Engineer: The target is a bacterial cytidine deaminase: MEDIISRIFSHAEAALQRSIAPYSGVRVGAALLSGDGRIFSGCNVENPSLMLSECAEKVAILKAISEGVDNIAAILIVSNRDDYCYPCGACRQIIFEFAKDADIYIVGRKGIKKYAIAELLPLAFRK

The starting binder is an antibody Fv, numbered sequentially along each chain: VH: EVKLVESGGGLVKPGGSLKLSCAASGFVFRVSEMSWIRQTPEKRLEWVATILVFLGDIYYPDSVKGRFTISKDNARNTLYLQMSSLRSGDTALYYCTRTDADLYGLAVWGQGTTVTVSS VL: DVLMTQTPLSLPVSLGDQASISCRSSQSLKEYEGHIQLEWYLQKPGQSPKLLIYKVSNRASGVPDRFSGSGSGTDFTLKISRVEAEDLGVYYCFQDDDNTYTFGSGTKLEIK

Predicted structure:
Amino acid sequence: MEDIISRIFSHAEAALQRSIAPYSGVRVGAALLSGDGRIFSGCNVENPSLMLSECAEKVAILKAISEGVDNIAAILIVSNRDDYCYPCGACRQIIFEFAKDADIYIVGRKGIKKYAIAELLPLAFRK
Amino acid sequence: EVKLVESGGGLVKPGGSLKLSCAASGFVFRVSEMSWIRQTPEKRLEWVATILVFLGDIYYPDSVKGRFTISKDNARNTLYLQMSSLRSGDTALYYCTRTDADLYGLAVWGQGTTVTVSS
Amino acid sequence: DVLMTQTPLSLPVSLGDQASISCRSSQSLKEYEGHIQLEWYLQKPGQSPKLLIYKVSNRASGVPDRFSGSGSGTDFTLKISRVEAEDLGVYYCFQDDDNTYTFGSGTKLEIK
């Protein structure tokens, strides 16, 4: 945990600084570690048509996939707020599709929380 | 394991200054919430300062605001408490604490370092 | 600022008795992530305080199930169903209201 977090945290922090969030003011950075040791990051980019906005974790995952990554070991999410910025439903679905086995780290006021995607997408979707 | 070790306590005259240190290990310091808590000779527990290390937000009670400064050194995994304008009421055992992200409580306490403010 | 009033200040008991400690806040406590930040700490002689109960009613790791926390609004209670010698010490309630922390004055649990 600590070694993985140390490697990707600064990338997520740097990505956070590049966020474009004029409408919500909520800036989010994400970074992931691929199974082969590469790091990819993303930030949220808002659009006047909010349906066209992109979340930080989606940006990071899609960048990794387009660079040929087939296994994602960890994803770390950080925001400019002290609340835990959990992935939205769309991003949870993308993590389920492309990073099912990844450890998901979310940074907030009380420190880092760790999840598996199954904890964020409860069995209600399968009933 | 998570470990916190305080140092820098001692005897100091009223009006004087002292800097406490807390060496941290076994957790990701840069993203932690950490606090200084003191225990008076009367065994009361008093909050002194809190820092959200990642966000850099800092909180103090009115009793120490303007006299005490919490700070951090990410490279050394060390938390500091700079105390100035010390009073006899600041005499206490000073603990460094770390909040647990799942419990939200002060799950780890150091052994403490004693500050005595006396003529 | 939130004031925490803790009663009693001293609680003499016989081993095996039930013990009850009260903590009252001067105002309703705010939630963070859906949880009231109300905690109980035990300080045994010569030791640092240790987290006993968090989020009103949850036992920290290694805390026996004879300890239970409860409460809502401004009134909170710690109960020990059967006091054992290892339970002796000073109990403190604690609150975190938007990064402003307050401890109760402490309750010394001792053998009468």
């Amino acid at each position: 945990m600590e070694d993985i977090i140390s490697r990707i945290f600064s990338h997520a922090e740097a990505a956070l600084q590049r966020s474009i969030a004029p409408y919500s003011g909520v800036r989010v950075g994400a970074a992931l570690l691929s199974g082969d040791g590469r790091i990819f990051s993303g930030c949220n980019v808002e659009n006047p048509s909010l349906m066209l906005s992109e979340c930080a974790e989606k940006v990071a995952i899609l960048k990794a996939i387009s660079e040929g990554v087939d296994n994602i070991a960890a994803i770390l999410i950080v925001s400019n707020r002290d609340d835990y910025c959990y992935p939205c439903g769309a991003c949870r679905q993308i993590i389920f599709e492309f990073a099912k086995d990844a450890d998901i780290y979310i940074v907030g006021r009380k420190g880092i929380k760790k999840y598996a995607i199954a904890e964020l997408l409860p069995l209600a979707f399968r009933k | 394991e998570v470990k916190l070790v305080e140092s820098g306590g001692g005897l100091v005259k009223p009006g004087g200054s002292l800097k406490l240190s807390c060496a941290a290990s076994g957790f990701v310091f840069r993203v932690s919430e950490m606090s200084w808590i003191r225990q008076t000779p009367e065994k009361r527990l008093e909050w002194v300062a809190t820092i959200l290390v990642f966000l850099g937000d800092i909180y103090y009670p009115d009793s120490v605001k303007g006299r005490f400064t919490i700070s951090k050194d990410n490279a050394r995994n060390t938390l500091y408490l700079q105390m100035s304008s010390l009073r006899s009421g600041d005499t206490a055992l000073y603990y460094c604490t770390r909040t647990d992200a799942d419990l939200y409580g002060l799950a780890v306490w150091g052994q403490g370092t004693t500050v005595t403010v006396s003529s | 600022d939130v004031l925490m009033t803790q009663t009693p200040l001293s609680l003499p008991v016989s081993l095996g008795d039930q013990a009850s400690i009260s903590c009252r806040s001067s105002q309703s406590l705010k939630e963070y992530e859906g949880h009231i930040q109300l905690e109980w700490y035990l300080q045994k002689p010569g030791q640092s305080p240790k987290l006993l109960i968090y989020k009103v009613s949850n036992r920290a790791s290694g805390v026996p199930d004879r300890f239970s926390g409860s409460g809502s609004g401004t009134d909170f209670t710690l109960k020990i169903s059967r006091v054992e010698a290892e339970d002796l010490g000073v109990y403190y309630c604690f609150q975190d209201d938007d990064n402003t922390y307050t401890f109760g004055s402490g309750t010394k649990l001792e053998i009468k």

How does it sit?

Analyst: Every structure and outcome here is predicted by computation rather than measured. The heavy-chain CDR-H1 and CDR-H2 loops cover a hydrophobic target patch around Phe9 and Val107. Both chains surround target Arg109 and Lys110, with salt bridges from heavy-chain Glu33 and light-chain Asp96. This is our first working design.

Engineer: What does aspartate in place of light-chain Gln37 do?

Analyst: That CDR-L1 glutamine only grazes target Lys110. The variant ranks far worse and has no reliable pose. A charge may be poorly accommodated here, even near a lysine.

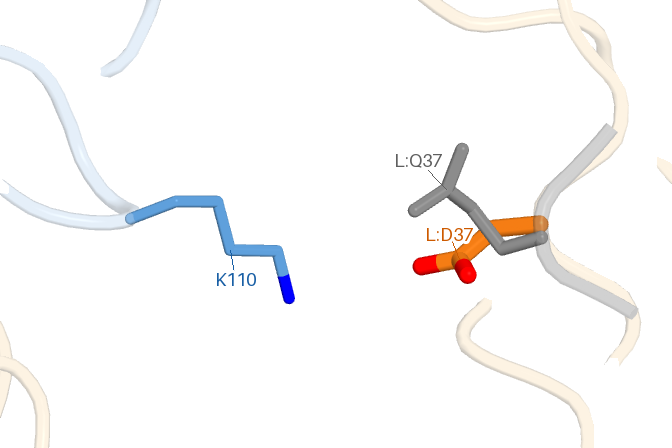
Aspartate (orange) in place of light-chain Gln37 (gray), with target Lys110 (blue). These views use one predicted model apiece and draw its polar contacts as dashes; the text goes by what most predictions agree on, which may be fewer bonds.

Engineer: And aspartate in place of heavy-chain Tyr104, with tryptophan in place of light-chain Glu33?

Analyst: The CDR-H3 tyrosine rests against target Lys110 and Lys113, hydrogen-bonding to the latter. The CDR-L1 glutamate contacts target Tyr84 and Tyr86, near the like-charged Asp83. The pair greatly underperforms in silico, leaving no dependable structure to separate their effects.

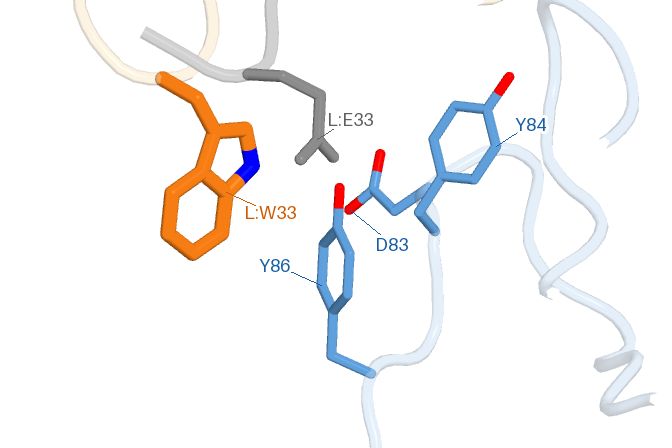
Tryptophan in place of light-chain Glu33, overlaid on the earlier pose, with target Asp83, Tyr84 and Tyr86.

Engineer: What about tryptophan in place of heavy-chain Tyr104 and alanine in place of light-chain Asn99?

Analyst: The tyrosine meets those two lysines, and the CDR-L3 asparagine hydrogen-bonds to target Arg109. This is a much poorer predicted binder. Its placement is uncertain, but lost hydrogen bonds could contribute.

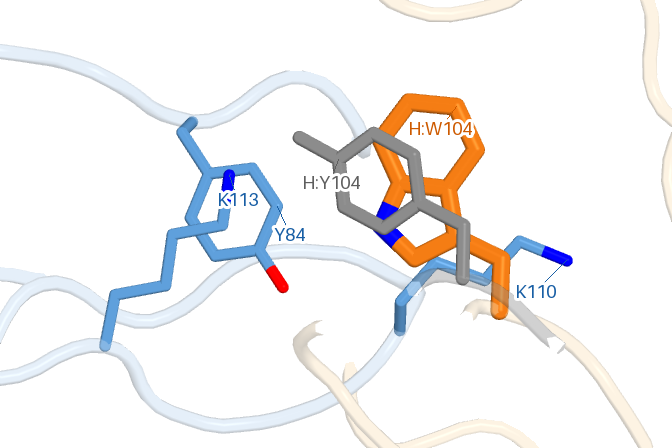
Tryptophan in place of heavy-chain Tyr104, with target Tyr84, Lys110 and Lys113.

Engineer: Phenylalanine in place of light-chain Tyr101?

Analyst: This CDR-L3 tyrosine just brushes target Lys110. The ranking is essentially unchanged, so the working design stays. Phenylalanine makes no consistent target contact, and the hydroxyl appears dispensable.

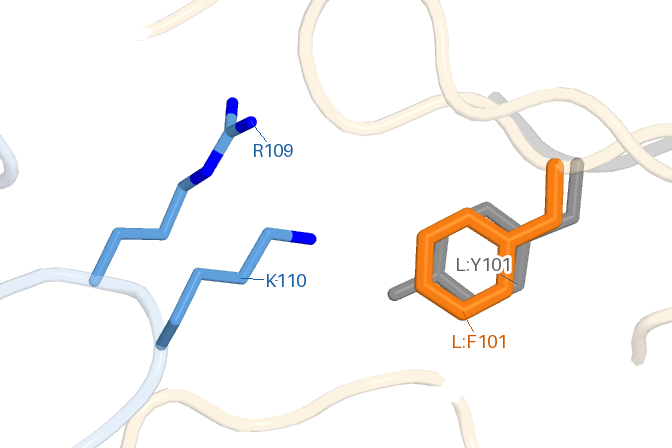
Phenylalanine in place of light-chain Tyr101, with target Arg109 and Lys110.

Engineer: Phenylalanine in place of light-chain Asp98?

Analyst: The aspartate, also in CDR-L3, scarcely reaches target Arg109. The substitution ranks worse and is dropped. Phenylalanine lies against target Arg109 and Lys110, with a backbone hydrogen bond to the arginine. However, light-chain Asp96 loses its salt bridge to that arginine, which may outweigh the gains.

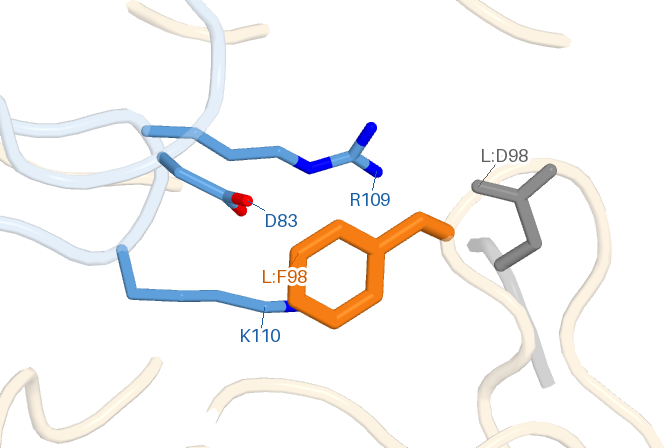
Phenylalanine in place of light-chain Asp98, with target Asp83, Arg109 and Lys110.

Engineer: The next step puts isoleucine in place of heavy-chain Phe27, serine in place of its Arg30 and valine in place of its Tyr104. What happens?

Analyst: In CDR-H1, the phenylalanine's backbone hydrogen-bonds to target Glu2, while the arginine touches target Phe9 and pairs with Glu13. The tyrosine lies against the lysines. The modelled interaction gets much weaker, without a trustworthy pose. Losing the salt bridge is one possible cause.

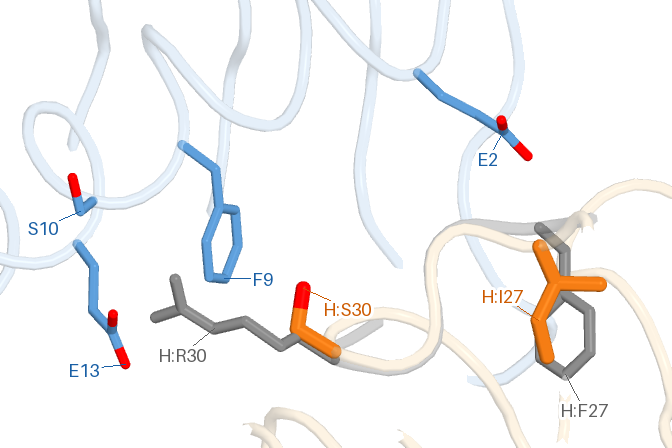
Serine and isoleucine in place of heavy-chain Arg30 and Phe27, overlaid on the earlier pose, with target Glu2, Phe9 and Glu13.

Engineer: Tyrosine in place of heavy-chain Phe27, with glutamate in place of heavy-chain Asp100?

Analyst: The phenylalanine has that backbone bond, and the CDR-H3 aspartate skims target Lys110. Though conservative, the pair ranks far worse and cannot be placed reliably. The contacts don't explain why.

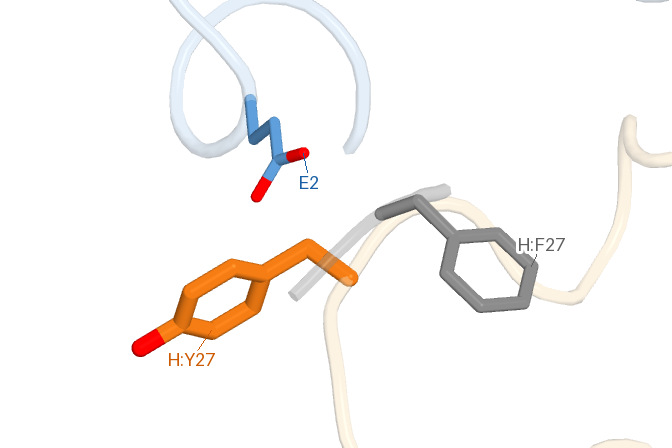
Tyrosine in place of heavy-chain Phe27, with target Glu2.

Engineer: Asparagine in place of heavy-chain Glu33, with tyrosine in place of heavy-chain Asp100?

Analyst: The CDR-H1 glutamate forms a salt bridge with target Lys110, which the aspartate hardly meets. This is expected to hurt badly. No clear pose emerges, plausibly because two negative charges vanish beside that lysine.

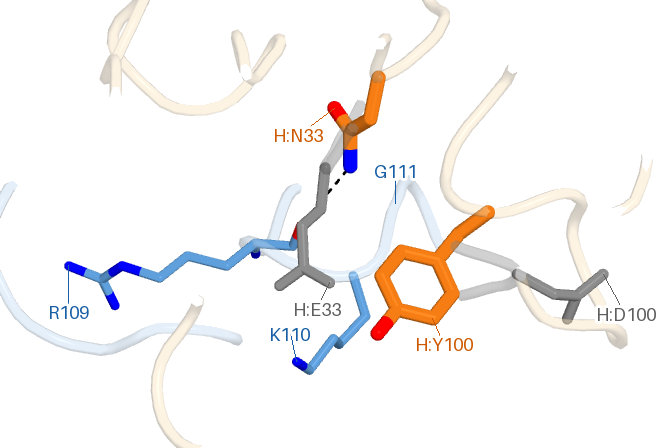
Asparagine and tyrosine in place of heavy-chain Glu33 and Asp100, with target Arg109, Lys110 and Gly111.

Engineer: How about arginine in place of heavy-chain Tyr104, with histidine and valine in place of light-chain Tyr32 and Tyr101?

Analyst: All three tyrosines border target Lys110. Light-chain Tyr32, in CDR-L1, also meets target Tyr84 and Arg109 and hydrogen-bonds to the backbone of Asp82. The variant ranks far worse, its pose unresolved. Lost aromatic packing or added positive charge near the lysines could be responsible.

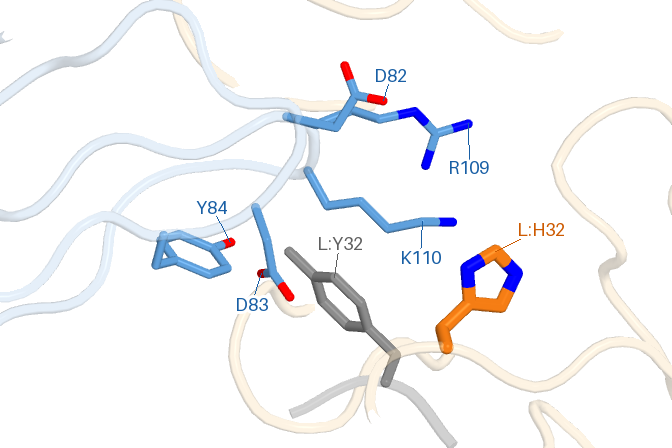
Histidine in place of light-chain Tyr32, with target Asp82, Tyr84, Arg109 and Lys110.

Engineer: Tryptophan, tyrosine and glutamine in place of heavy-chain Glu33, Thr99 and Tyr104, respectively?

Analyst: Each original residue contacts target Lys110. The result is a far poorer predicted binder with no settled pose. Larger rings may crowd the lysine just as it loses an acidic partner.

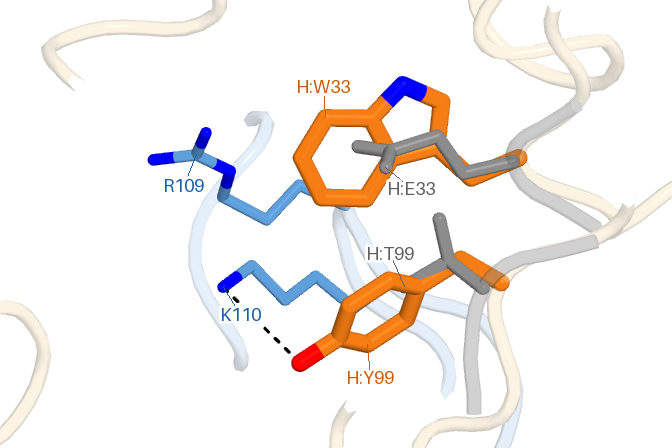
Tryptophan and tyrosine in place of heavy-chain Glu33 and Thr99, with target Arg109 and Lys110.

Engineer: Isoleucine and arginine in place of heavy-chain Val31 and Leu55, plus histidine in place of light-chain Glu33?

Analyst: The valine nestles among target Phe9, Val107 and Ile112, the leucine meets target Asp82, and the glutamate contacts target Tyr84 and Tyr86. The combination underperforms severely in silico, so the start remains the working design. The valine's niche may be tight, though there is no credible pose to confirm it.

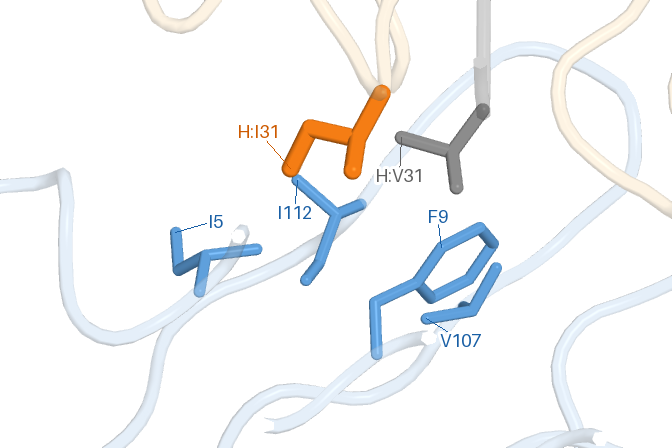
Isoleucine in place of heavy-chain Val31, with target Ile5, Phe9, Val107 and Ile112.

Engineer: Leucine in place of light-chain Gln37, with tryptophan in place of light-chain Tyr101?

Analyst: Both originals make only glancing contact with target Lys110. The pair ranks better and becomes the working design. The new residues touch that lysine just as lightly, so target contacts don't explain the gain, and neither substitution can take sole credit.

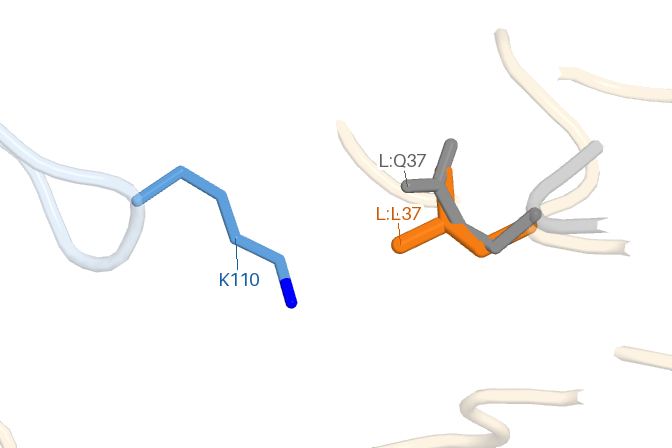
Leucine in place of light-chain Gln37, with target Lys110.

Engineer: On that background, asparagine in place of light-chain Tyr32?

Analyst: Here the tyrosine hydrogen-bonds to target Asp82's backbone and lies against Asp83, Tyr84, Arg109 and Lys110. The modelled interaction gets far weaker, with no firm pose, so tyrosine stays. Asparagine is probably too small to span both target loops.

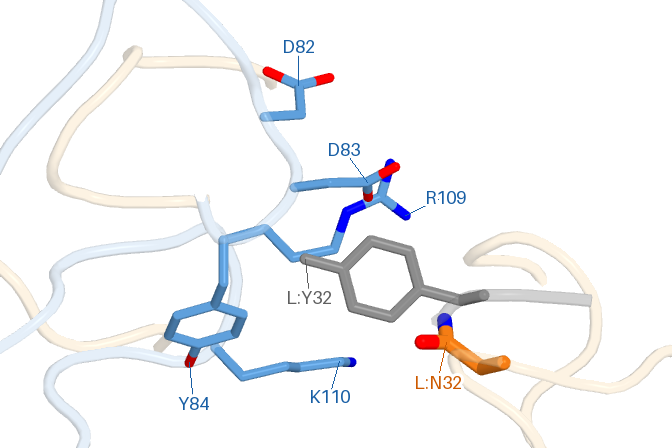
Asparagine in place of light-chain Tyr32, with target Asp82, Asp83, Tyr84, Arg109 and Lys110.

Engineer: Threonine, alanine and glycine in place of heavy-chain Val28, Glu33 and Leu52?

Analyst: The valine touches target Glu2 and Ile5, the glutamate now pairs with both target Arg109 and Lys110, and the leucine leans on that arginine. This step ranks far worse and is discarded. Its pose is uncertain, but stripping both charge and hydrophobic surface is a likely cause.

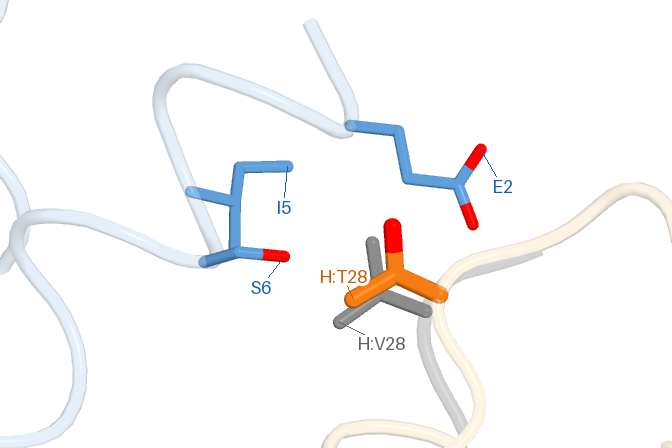
Threonine in place of heavy-chain Val28, overlaid on the earlier pose, with target Glu2, Ile5 and Ser6.

Engineer: And phenylalanine in place of heavy-chain Val28?

Analyst: That CDR-H1 valine meets the target helix at Glu2 and Ile5. The variant is a far better predicted binder and becomes the working design. Phenylalanine covers target Ile5, Ser6 and Phe9, and its backbone hydrogen-bonds to Glu2. Broader coverage of the helix probably explains the gain, despite light-chain Tyr32 losing its hydrogen bond.

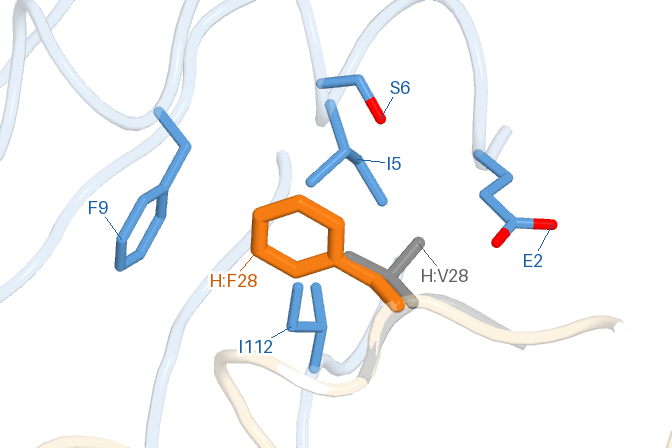
Phenylalanine in place of heavy-chain Val28, with target Glu2, Ile5, Ser6 and Phe9.

Engineer: Glycine in place of light-chain Asp98?

Analyst: The aspartate now has no persistent target contact. The variant ranks about level and is not kept. Glycine makes a backbone hydrogen bond to target Arg109, but gains and losses across the interface seem to cancel.

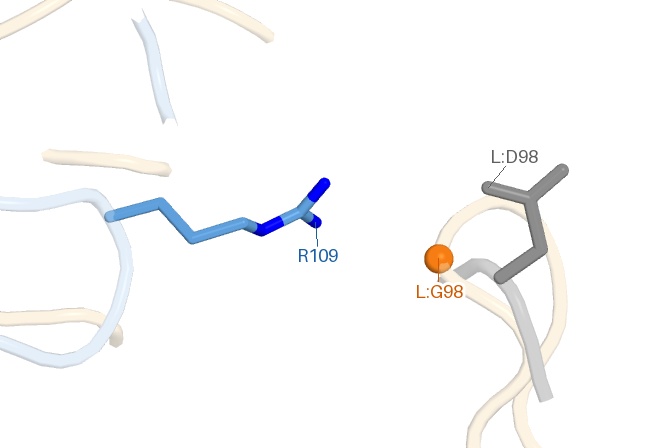
Glycine in place of light-chain Asp98, with target Arg109.

Engineer: What if that glycine comes with isoleucine and tyrosine in place of heavy-chain Leu52 and Phe54?

Analyst: In CDR-H2, the leucine touches target Asp82 and Arg109, and the phenylalanine meets target Phe9, Glu13, Val78 and Val107. The trio outperforms the working design in silico and is kept. Tyrosine retains the hydrophobic contacts, reaches target Gly108 and hydrogen-bonds to Arg81's backbone. Isoleucine and glycine both contact target Arg109. Since glycine alone is neutral, the new hydroxyl is a plausible contributor, but neither heavy-chain substitution is isolated.

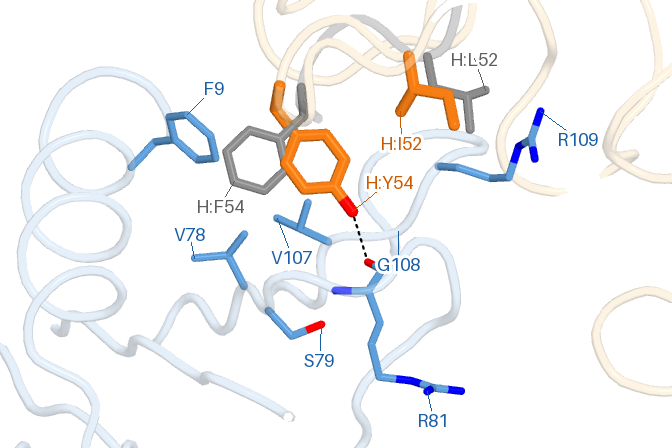
Tyrosine and isoleucine in place of heavy-chain Phe54 and Leu52, with target Phe9, Val78, Arg81, Val107 and Arg109.

Engineer: Which design is best overall?

Analyst: This one, which ranks far better than the start and has a confidently predicted interface. It carries heavy-chain Phe28, Ile52 and Tyr54 with light-chain Leu37, Gly98 and Trp101: VH: EVKLVESGGGLVKPGGSLKLSCAASGFFFRVSEMSWIRQTPEKRLEWVATIIVYLGDIYYPDSVKGRFTISKDNARNTLYLQMSSLRSGDTALYYCTRTDADLYGLAVWGQGTTVTVSS VL: DVLMTQTPLSLPVSLGDQASISCRSSQSLKEYEGHILLEWYLQKPGQSPKLLIYKVSNRASGVPDRFSGSGSGTDFTLKISRVEAEDLGVYYCFQDDGNTWTFGSGTKLEIK

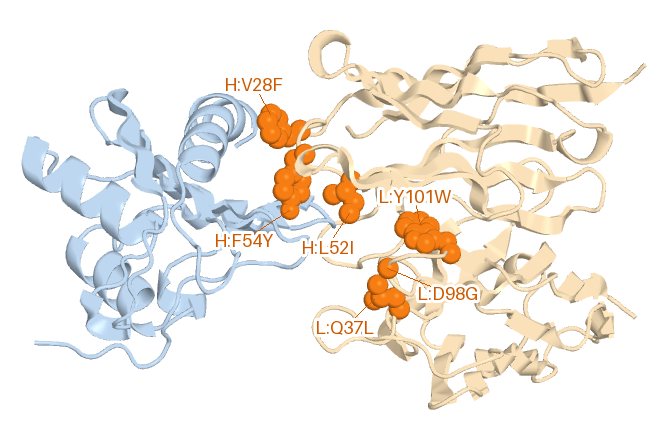
The final complex, with the target pale blue, the binder pale orange and side chains that differ from the start as orange spheres.

Engineer: So what does this target want?

Analyst: The predictions favor hydrophobic coverage around target Phe9, using aromatic rings at heavy-chain positions 28 and 54 alongside heavy-chain Val31, while heavy-chain Arg30 pairs with target Glu13. Around target Arg109 and Lys110, they favor acids, heavy-chain Glu33 and light-chain Asp96, flanked by light-chain Tyr32 and heavy-chain Tyr104.

Single substitutions support heavy-chain Phe28 and light-chain Tyr32 most directly. Every variant replacing heavy-chain Glu33 or Tyr104 ranks far worse, although each carries other changes too. The predictions argue for keeping those residues, and for avoiding aspartate at light-chain position 37 and a bulky ring at light-chain position 98. Extra contacts alone do not guarantee a better predicted binder.